Researcher: What surface does the binder cover on this HPt domain-containing protein from Planctomycetaceae?

Target: MISTQNLEPVRSEYADDEDFAELLEMFAEEIPDRRQRLEAAFADQNIEEVKTLAHQLKGAGGGYGYPDLTVVAARLESACKELDSAAMQTHYEALHAYLARITH

Starting binder, a 78-residue minibinder: RRDRRDRRDRRDRERRERIRRSLILDAKQTYNLVVRLIDVIERALRGGGSSRRYIERLIKMLEQAVDNLIDIFERLAQ

Structure prediction before any mutation:
Amino acid sequence: MISTQNLEPVRSEYADDEDFAELLEMFAEEIPDRRQRLEAAFADQNIEEVKTLAHQLKGAGGGYGYPDLTVVAARLESACKELDSAAMQTHYEALHAYLARITH
Amino acid sequence: RRDRRDRRDRRDRERRERIRRSLILDAKQTYNLVVRLIDVIERALRGGGSSRRYIERLIKMLEQAVDNLIDIFERLAQ
Repeated sequence: MISTQNLEPVRSEYADDEDFAELLEMFAEEIPDRRQRLEAAFADQNIEEVKTLAHQLKGAGGGYGYPDLTVVAARLESACKELDSAAMQTHYEALHAYLARITH
Repeated sequence: RRDRRDRRDRRDRERRERIRRSLILDAKQTYNLVVRLIDVIERALRGGGSSRRYIERLIKMLEQAVDNLIDIFERLAQ
């Protein structure tokens, strides 16, 4: 088992709020595409694209009620800004695994 | 030596083009999110039953999406 992988779905802070149901569903439906784009950008060593995707996910975490997403995405964004290859690898793996847990 | 520089220049152009295409895709997806958020906000306002906190959250999400779109355009302009 990958040490950073958790198969348990992550629930939004707003998961029990009917007013947020449509937005949470919309966000979850977009996650596979965002995850695939992150994976492709990382494989291509496209650091600017990885940084952009991480930045967008950091913002989305606050808005959609996933504070841990914001934390993990911020760490990847910072690693990209510092060009810290080891940190980029570590935080990419964490973010990529986290995104798989956001399901509907 | 000239051949090495030409190959490096071609790889650099190709990398910049891949980055540009990726940014354009990001812009399209971000724009679609903006449009959907506007539609959701309009429905929430017409419905009259939505909480103030919900509306404020939607507006914050819209602001973040617009900020991301602007960031993408700034990167495309570089």

Modeller: A mostly helical face, rich in acidic side chains, with some hydrophobic residues and glycines among them. All structures and binding outcomes here come from a computer model's assessment of the interface, not from measurement.

Researcher: Mutations name binder residues, and each step is compared with the parent, the best design so far. First comes L37->Y/R43->E/R53->H. The start has no reliable pose, so the old contacts are unknown. Which binds more tightly, variant or parent?

Modeller: The parent, by prediction. The variant has no dependable placement either, so contacts cannot explain the drop.

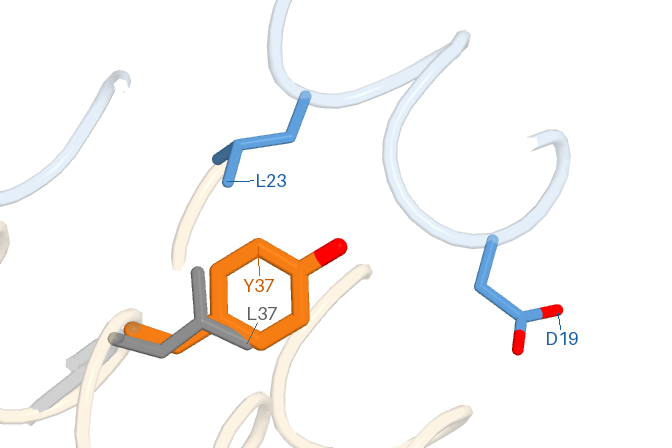
L37->Y near target D19 and L23, with the old binder laid onto the new pose, the old side chain gray, the new one orange and target residues blue. Here and below, any dashes link polar atoms that lie close in one sampled model; the text goes by what most predictions agree on, which may be fewer bonds.

Researcher: Does R53->N, in the second helix and again without known contacts, reduce affinity?

Modeller: No, predicted affinity seems steady. The pose remains uncertain, and the parent stays.

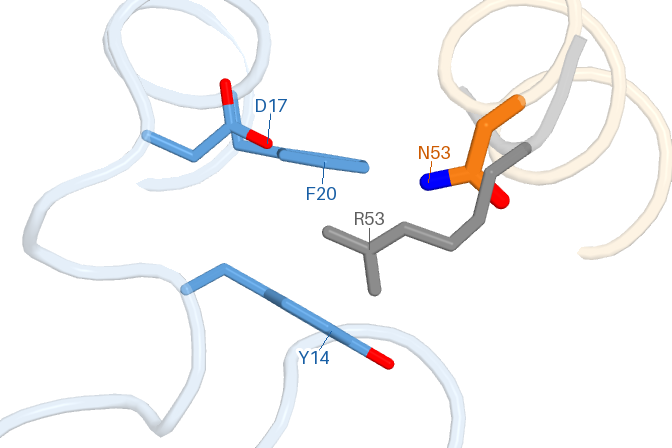
R53->N with target Y14, D17 and F20.

Researcher: What is the impact of L25->Y/R53->E/I72->S, at positions that also lack established partners?

Modeller: Computed binding strength decreases. Without a trustworthy pose, I cannot say which mutation is responsible or why.

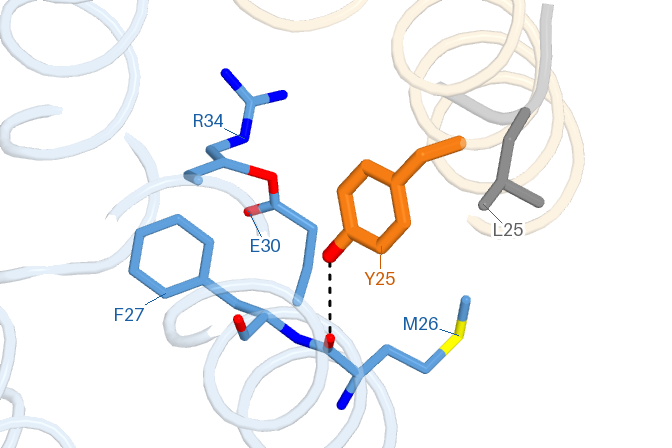
L25->Y with target M26, F27, E30 and R34, the old binder laid onto the new pose.

Researcher: Q64 and R75 sit in the second helix, their contacts unknown. Can I order Q64->R/R75->A without losing binding?

Modeller: Yes, predicted binding should hold steady. The variant is still not reliably placed, and the start remains the parent.

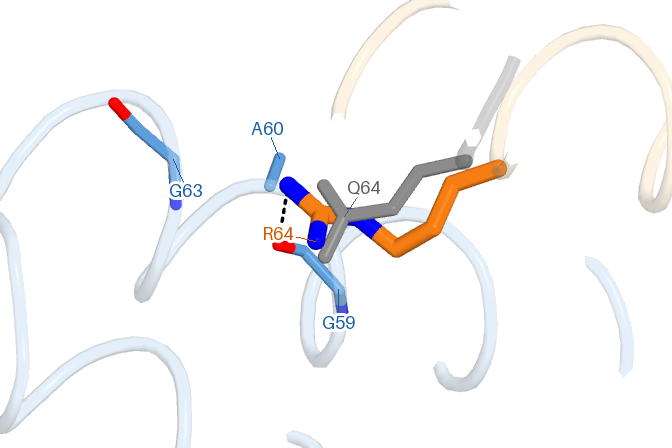
Q64->R with target G59, A60 and G63.

Researcher: N68, on the same helix, has no defined partner either. Would one anticipate weaker binding from N68->D?

Modeller: No, far better binding is anticipated, and this becomes the parent. A credible pose appears, with D68 packing against target Q56. Aspartate is about the size of asparagine, so the added charge may matter, but that contact hardly explains so large a gain.

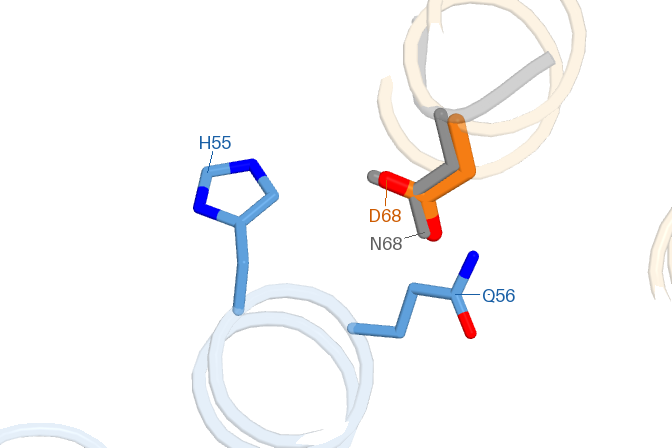
N68->D with target H55 and Q56.

Researcher: Next is R15->L/Q29->I/I72->E. R15 hydrogen-bonds to the backbone of target D44, Q29 hydrogen-bonds to target R37, and I72 grazes target Q56. How does the variant compare?

Modeller: The parent is predicted to bind far more tightly. The variant loses its reliable pose. Leucine and isoleucine side chains cannot make those hydrogen bonds, which may contribute, though no mutation is isolated.

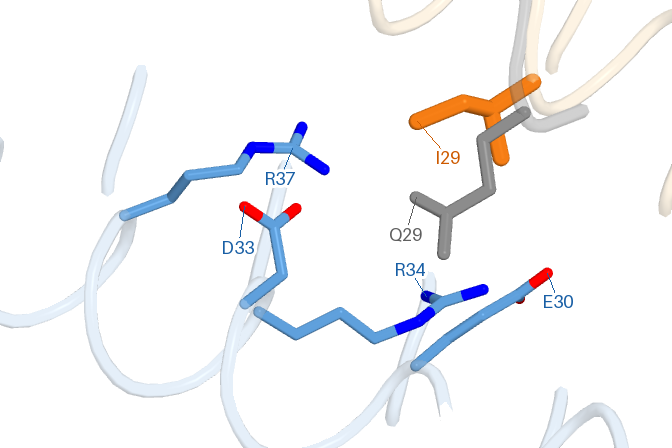
Q29->I with target E30, D33, R34 and R37, the variant laid onto the earlier design's pose.

Researcher: In the first helix, R36 lies against target E22 and M26, forming a salt bridge with E22, and L37 rests on target L23. Does R36->Y/L37->F reduce affinity?

Modeller: Yes, predicted affinity falls sharply. Y36 keeps only target M26, while F37 still meets target L23. Losing a positive charge beside an acidic surface could be costly, as could the extra bulk of two rings.

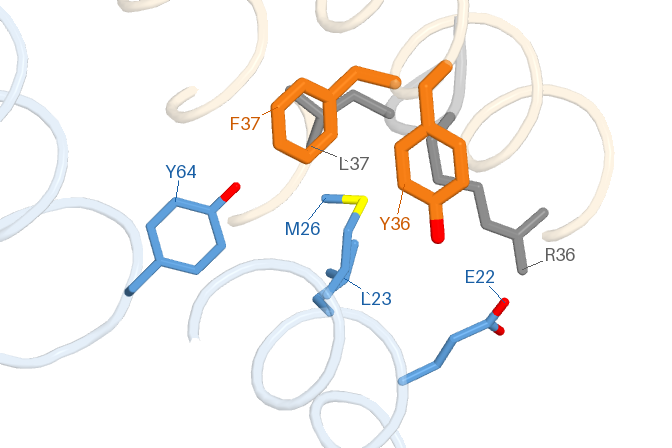
R36->Y/L37->F with target E22, L23, M26 and Y64.

Researcher: L33 only brushes target L23 and Y64. What does L33->F do to binding?

Modeller: Modelled binding strength decreases greatly. F33 packs against target M26, E30 and Y64, while binder L37 and V40 leave target L23. The ring may be too bulky here, so more contact need not mean a better fit.

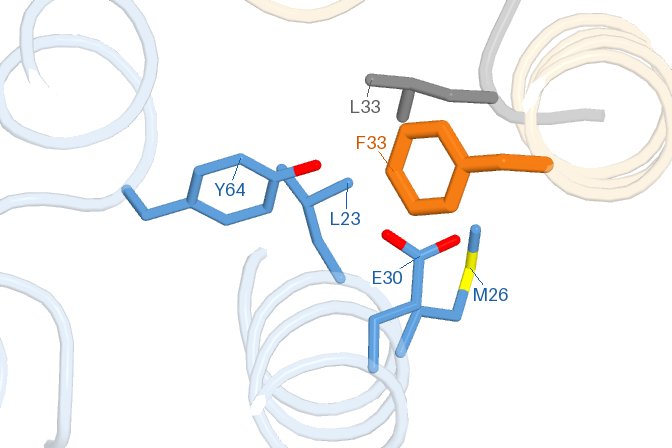
L33->F with target L23, M26, E30 and Y64.

Researcher: Y54 hydrogen-bonds to the backbone of target D19 and touches target F20. R57 lies on target Y14, F20 and G63, bonding to the G63 backbone, and D71 grazes target H55. Can I safely order Y54->L/R57->T/D71->Y?

Modeller: No, predicted binding drops. L54 meets target D19 and F20, T57 reaches only target F20, and Y71 brushes target T52. Both hydrogen bonds are gone, and the shorter side chains probably cover this patch less well, though the effects are entangled.

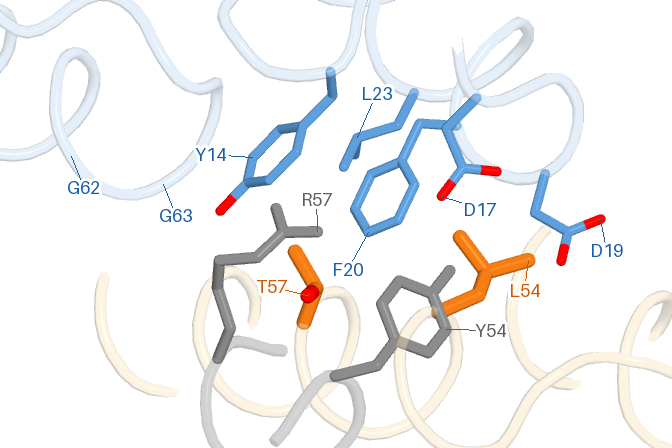
R57->T and Y54->L with target Y14, D19, F20 and G63.

Researcher: D26 forms a salt bridge with target R37 and a hydrogen bond with target Q56. With L33 and R57 as before, would one expect D26->E/L33->F/R57->F to bind less well?

Modeller: Yes, weaker binding is expected. E26 loses both bonds and sits near the like charge of target E49. F33 again meets target M26, E30 and Y64, and F57 covers target Y14, F20, L23 and G63 without a hydrogen bond. The drop is smaller than for L33->F alone, so the other mutations cannot be assumed harmful.

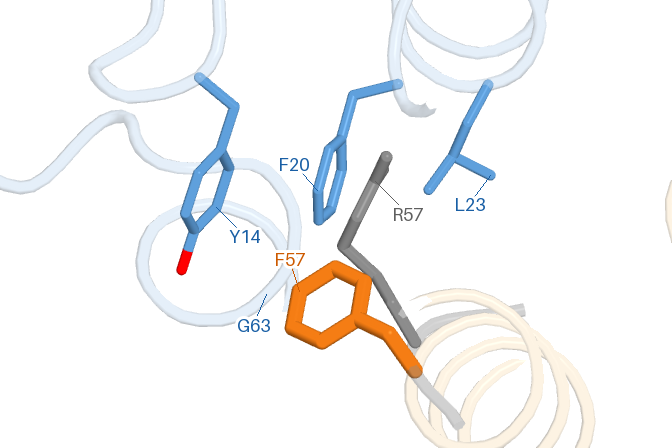
R57->F with target Y14, F20, L23 and G63, the old binder laid onto the new pose.

Researcher: M61, in the second helix, sits against target F20, G63 and Y64. Which binds more tightly, M61->I or the parent?

Modeller: The variant, by prediction, and it becomes the parent. I61 contacts target L23, G63 and Y64, and its stiffer, branched side chain may fit this patch more snugly. Binder R36 switches from target E22 to E29, and binder L37 and V40 leave target L23. Those shifts also accompany L33->F, so they alone cannot explain that loss.

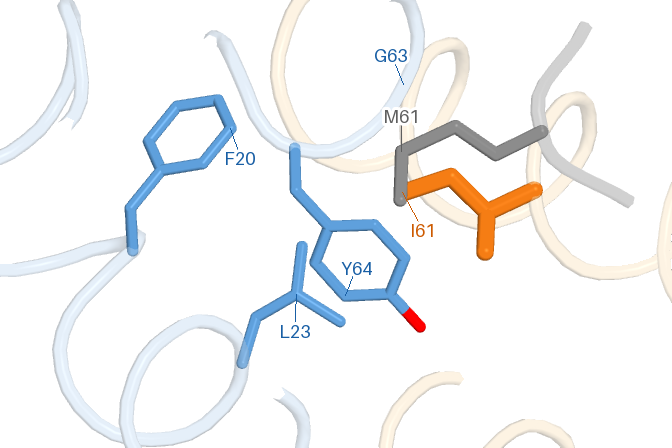
M61->I with target F20, L23, G63 and Y64.

Researcher: I19, in the first helix, touches N46 in a target loop. Does I19->E reduce affinity?

Modeller: No, computed affinity seems unchanged, and the parent stays. E19 still touches target N46, although binder R15 loses its bonds to the target. This position appears to tolerate either a hydrophobic or a charged side chain.

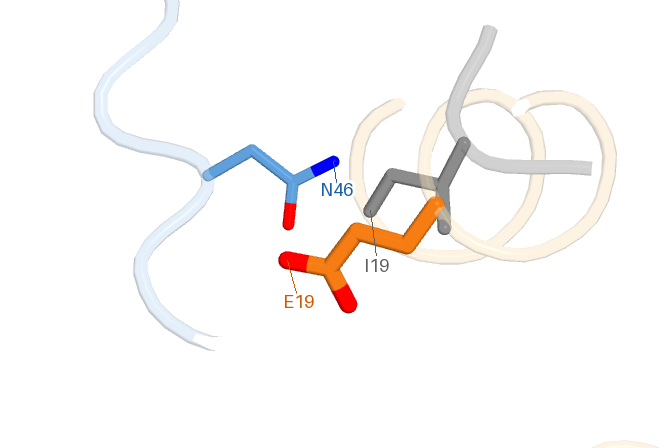
I19->E with target N46.

Researcher: D26 bonds to target R37 and Q56 but lies near target E49, while V40 just reaches target E22 and M26. What is the impact of D26->T/V40->L?

Modeller: Predicted binding strength increases, and both are carried forward. T26 hydrogen-bonds to target R37 and E49, plausibly because a neutral hydroxyl suits neighbours of opposite charge. The longer L40 packs against target E22, L23 and M26. Either mutation could supply the gain.

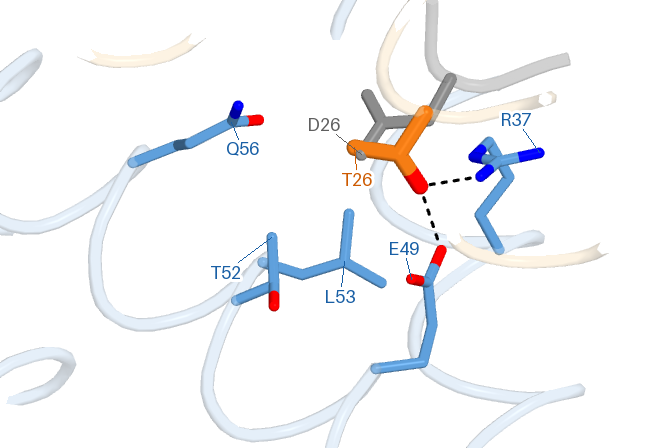
D26->T with target R37, E49 and Q56.

Researcher: R1, in a loop, makes no lasting contact. I19 now rests on target E48, and S22 hydrogen-bonds to target N46 and touches target E49. Can I order R1->S/I19->E/S22->A without losing binding?

Modeller: Yes, binding is predicted to improve, making this the parent. S1 stays free, E19 meets target N46, and A22 rests on target E49. Binder L25 gains contact with target R37. Alanine favors helices, which might help, but the contacts single out no cause, and I19->E alone is neutral on an earlier parent.

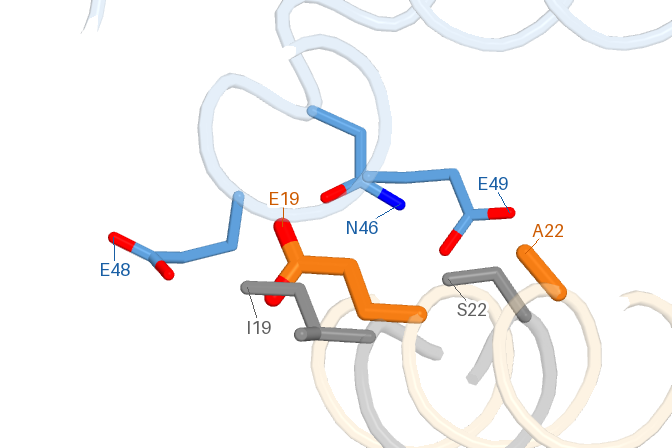
S22->A and I19->E with target N46, E48 and E49.

Researcher: L40 lies against target E22, L23 and M26. Would one anticipate weaker binding from L40->W?

Modeller: Yes, weaker binding is anticipated. W40 touches the same residues, but binder R36 and R43 lose salt bridges to target E29 and E22, and binder L37 leaves target M26. The large ring probably displaces its neighbours.

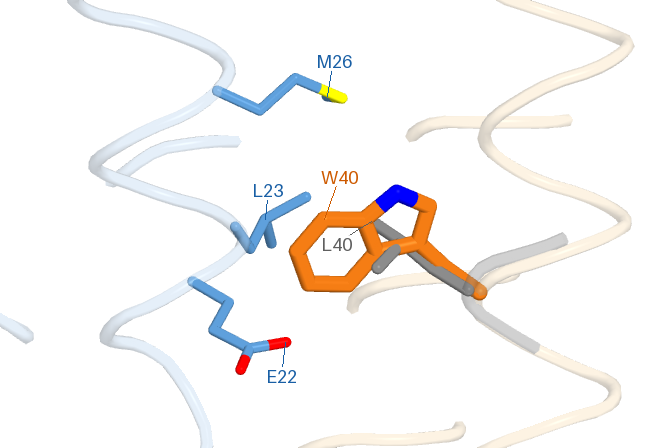
L40->W with target E22, L23 and M26.

Researcher: L33 skims target M26, E30, R34 and Y64. R57 hydrogen-bonds to target Y14 and lies on target F20 and G63, and L58 touches target L23. Which binds more tightly, L33->I/R57->M/L58->V or the parent?

Modeller: Neither; they look equivalent in the predictions, so the parent stays. I33 meets target E30, M57 keeps target F20 and G63, and V58 keeps target L23. The bond to target Y14 seems dispensable in this combination, perhaps because methionine preserves the packing.

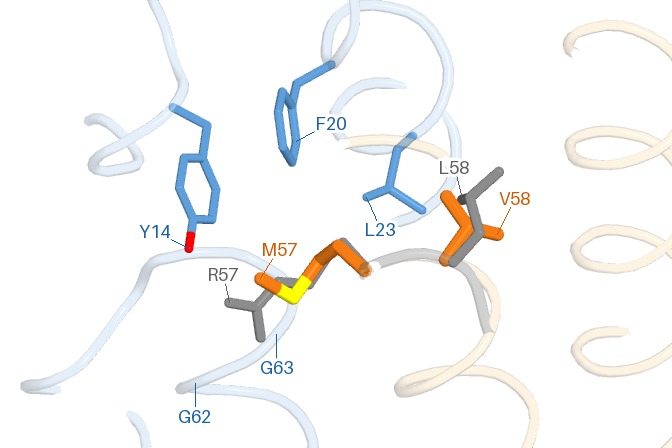
R57->M and L58->V with target Y14, F20, L23 and G63.

Researcher: Which design is best overall?

Modeller: The one carrying R1->S/I19->E/S22->A/D26->T/V40->L/M61->I/N68->D. It is predicted to bind far better than the start, with a confidently modelled interface.

Final binder: SRDRRDRRDRRDRERRERERRALILTAKQTYNLVVRLIDLIERALRGGGSSRRYIERLIKILEQAVDDLIDIFERLAQ

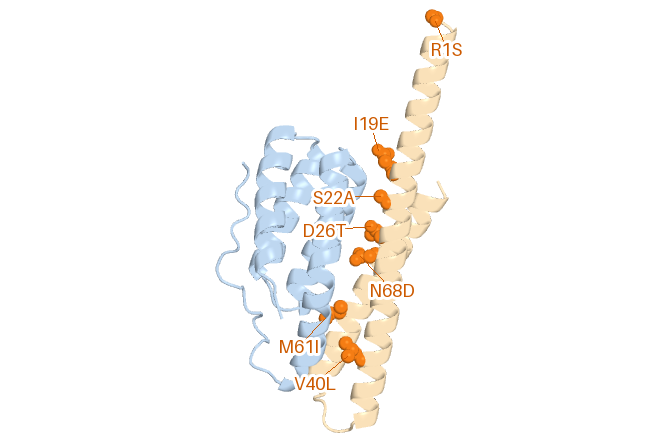
The whole final complex, with the target pale blue, the binder pale orange and side chains that differ from the start as orange spheres.

Researcher: What does this target want from a binder?

Modeller: The predictions favor medium-sized aliphatic side chains at binder positions 37, 40, 58 and 61, over the patch formed by target L23, M26, G63 and Y64. Beside them, binder Y54 and a long side chain at 57 cover target F20.

Around that core, binder arginines meet target acids: R18 with D44, R36 with E29 and E30, R43 with E22, and R53 with D17. A neutral hydroxyl at binder 26 suits target R37 and E49, and binder T30 hydrogen-bonds to target Q56. Keep binder D68, which brings the largest predicted gain although it is not among the final interface's main contacts.

The predictions argue against phenylalanine at binder 33 and tryptophan at 40. Less certainly, they discourage aromatic rings at 36 and 37 together, and shortening 54 and 57 together.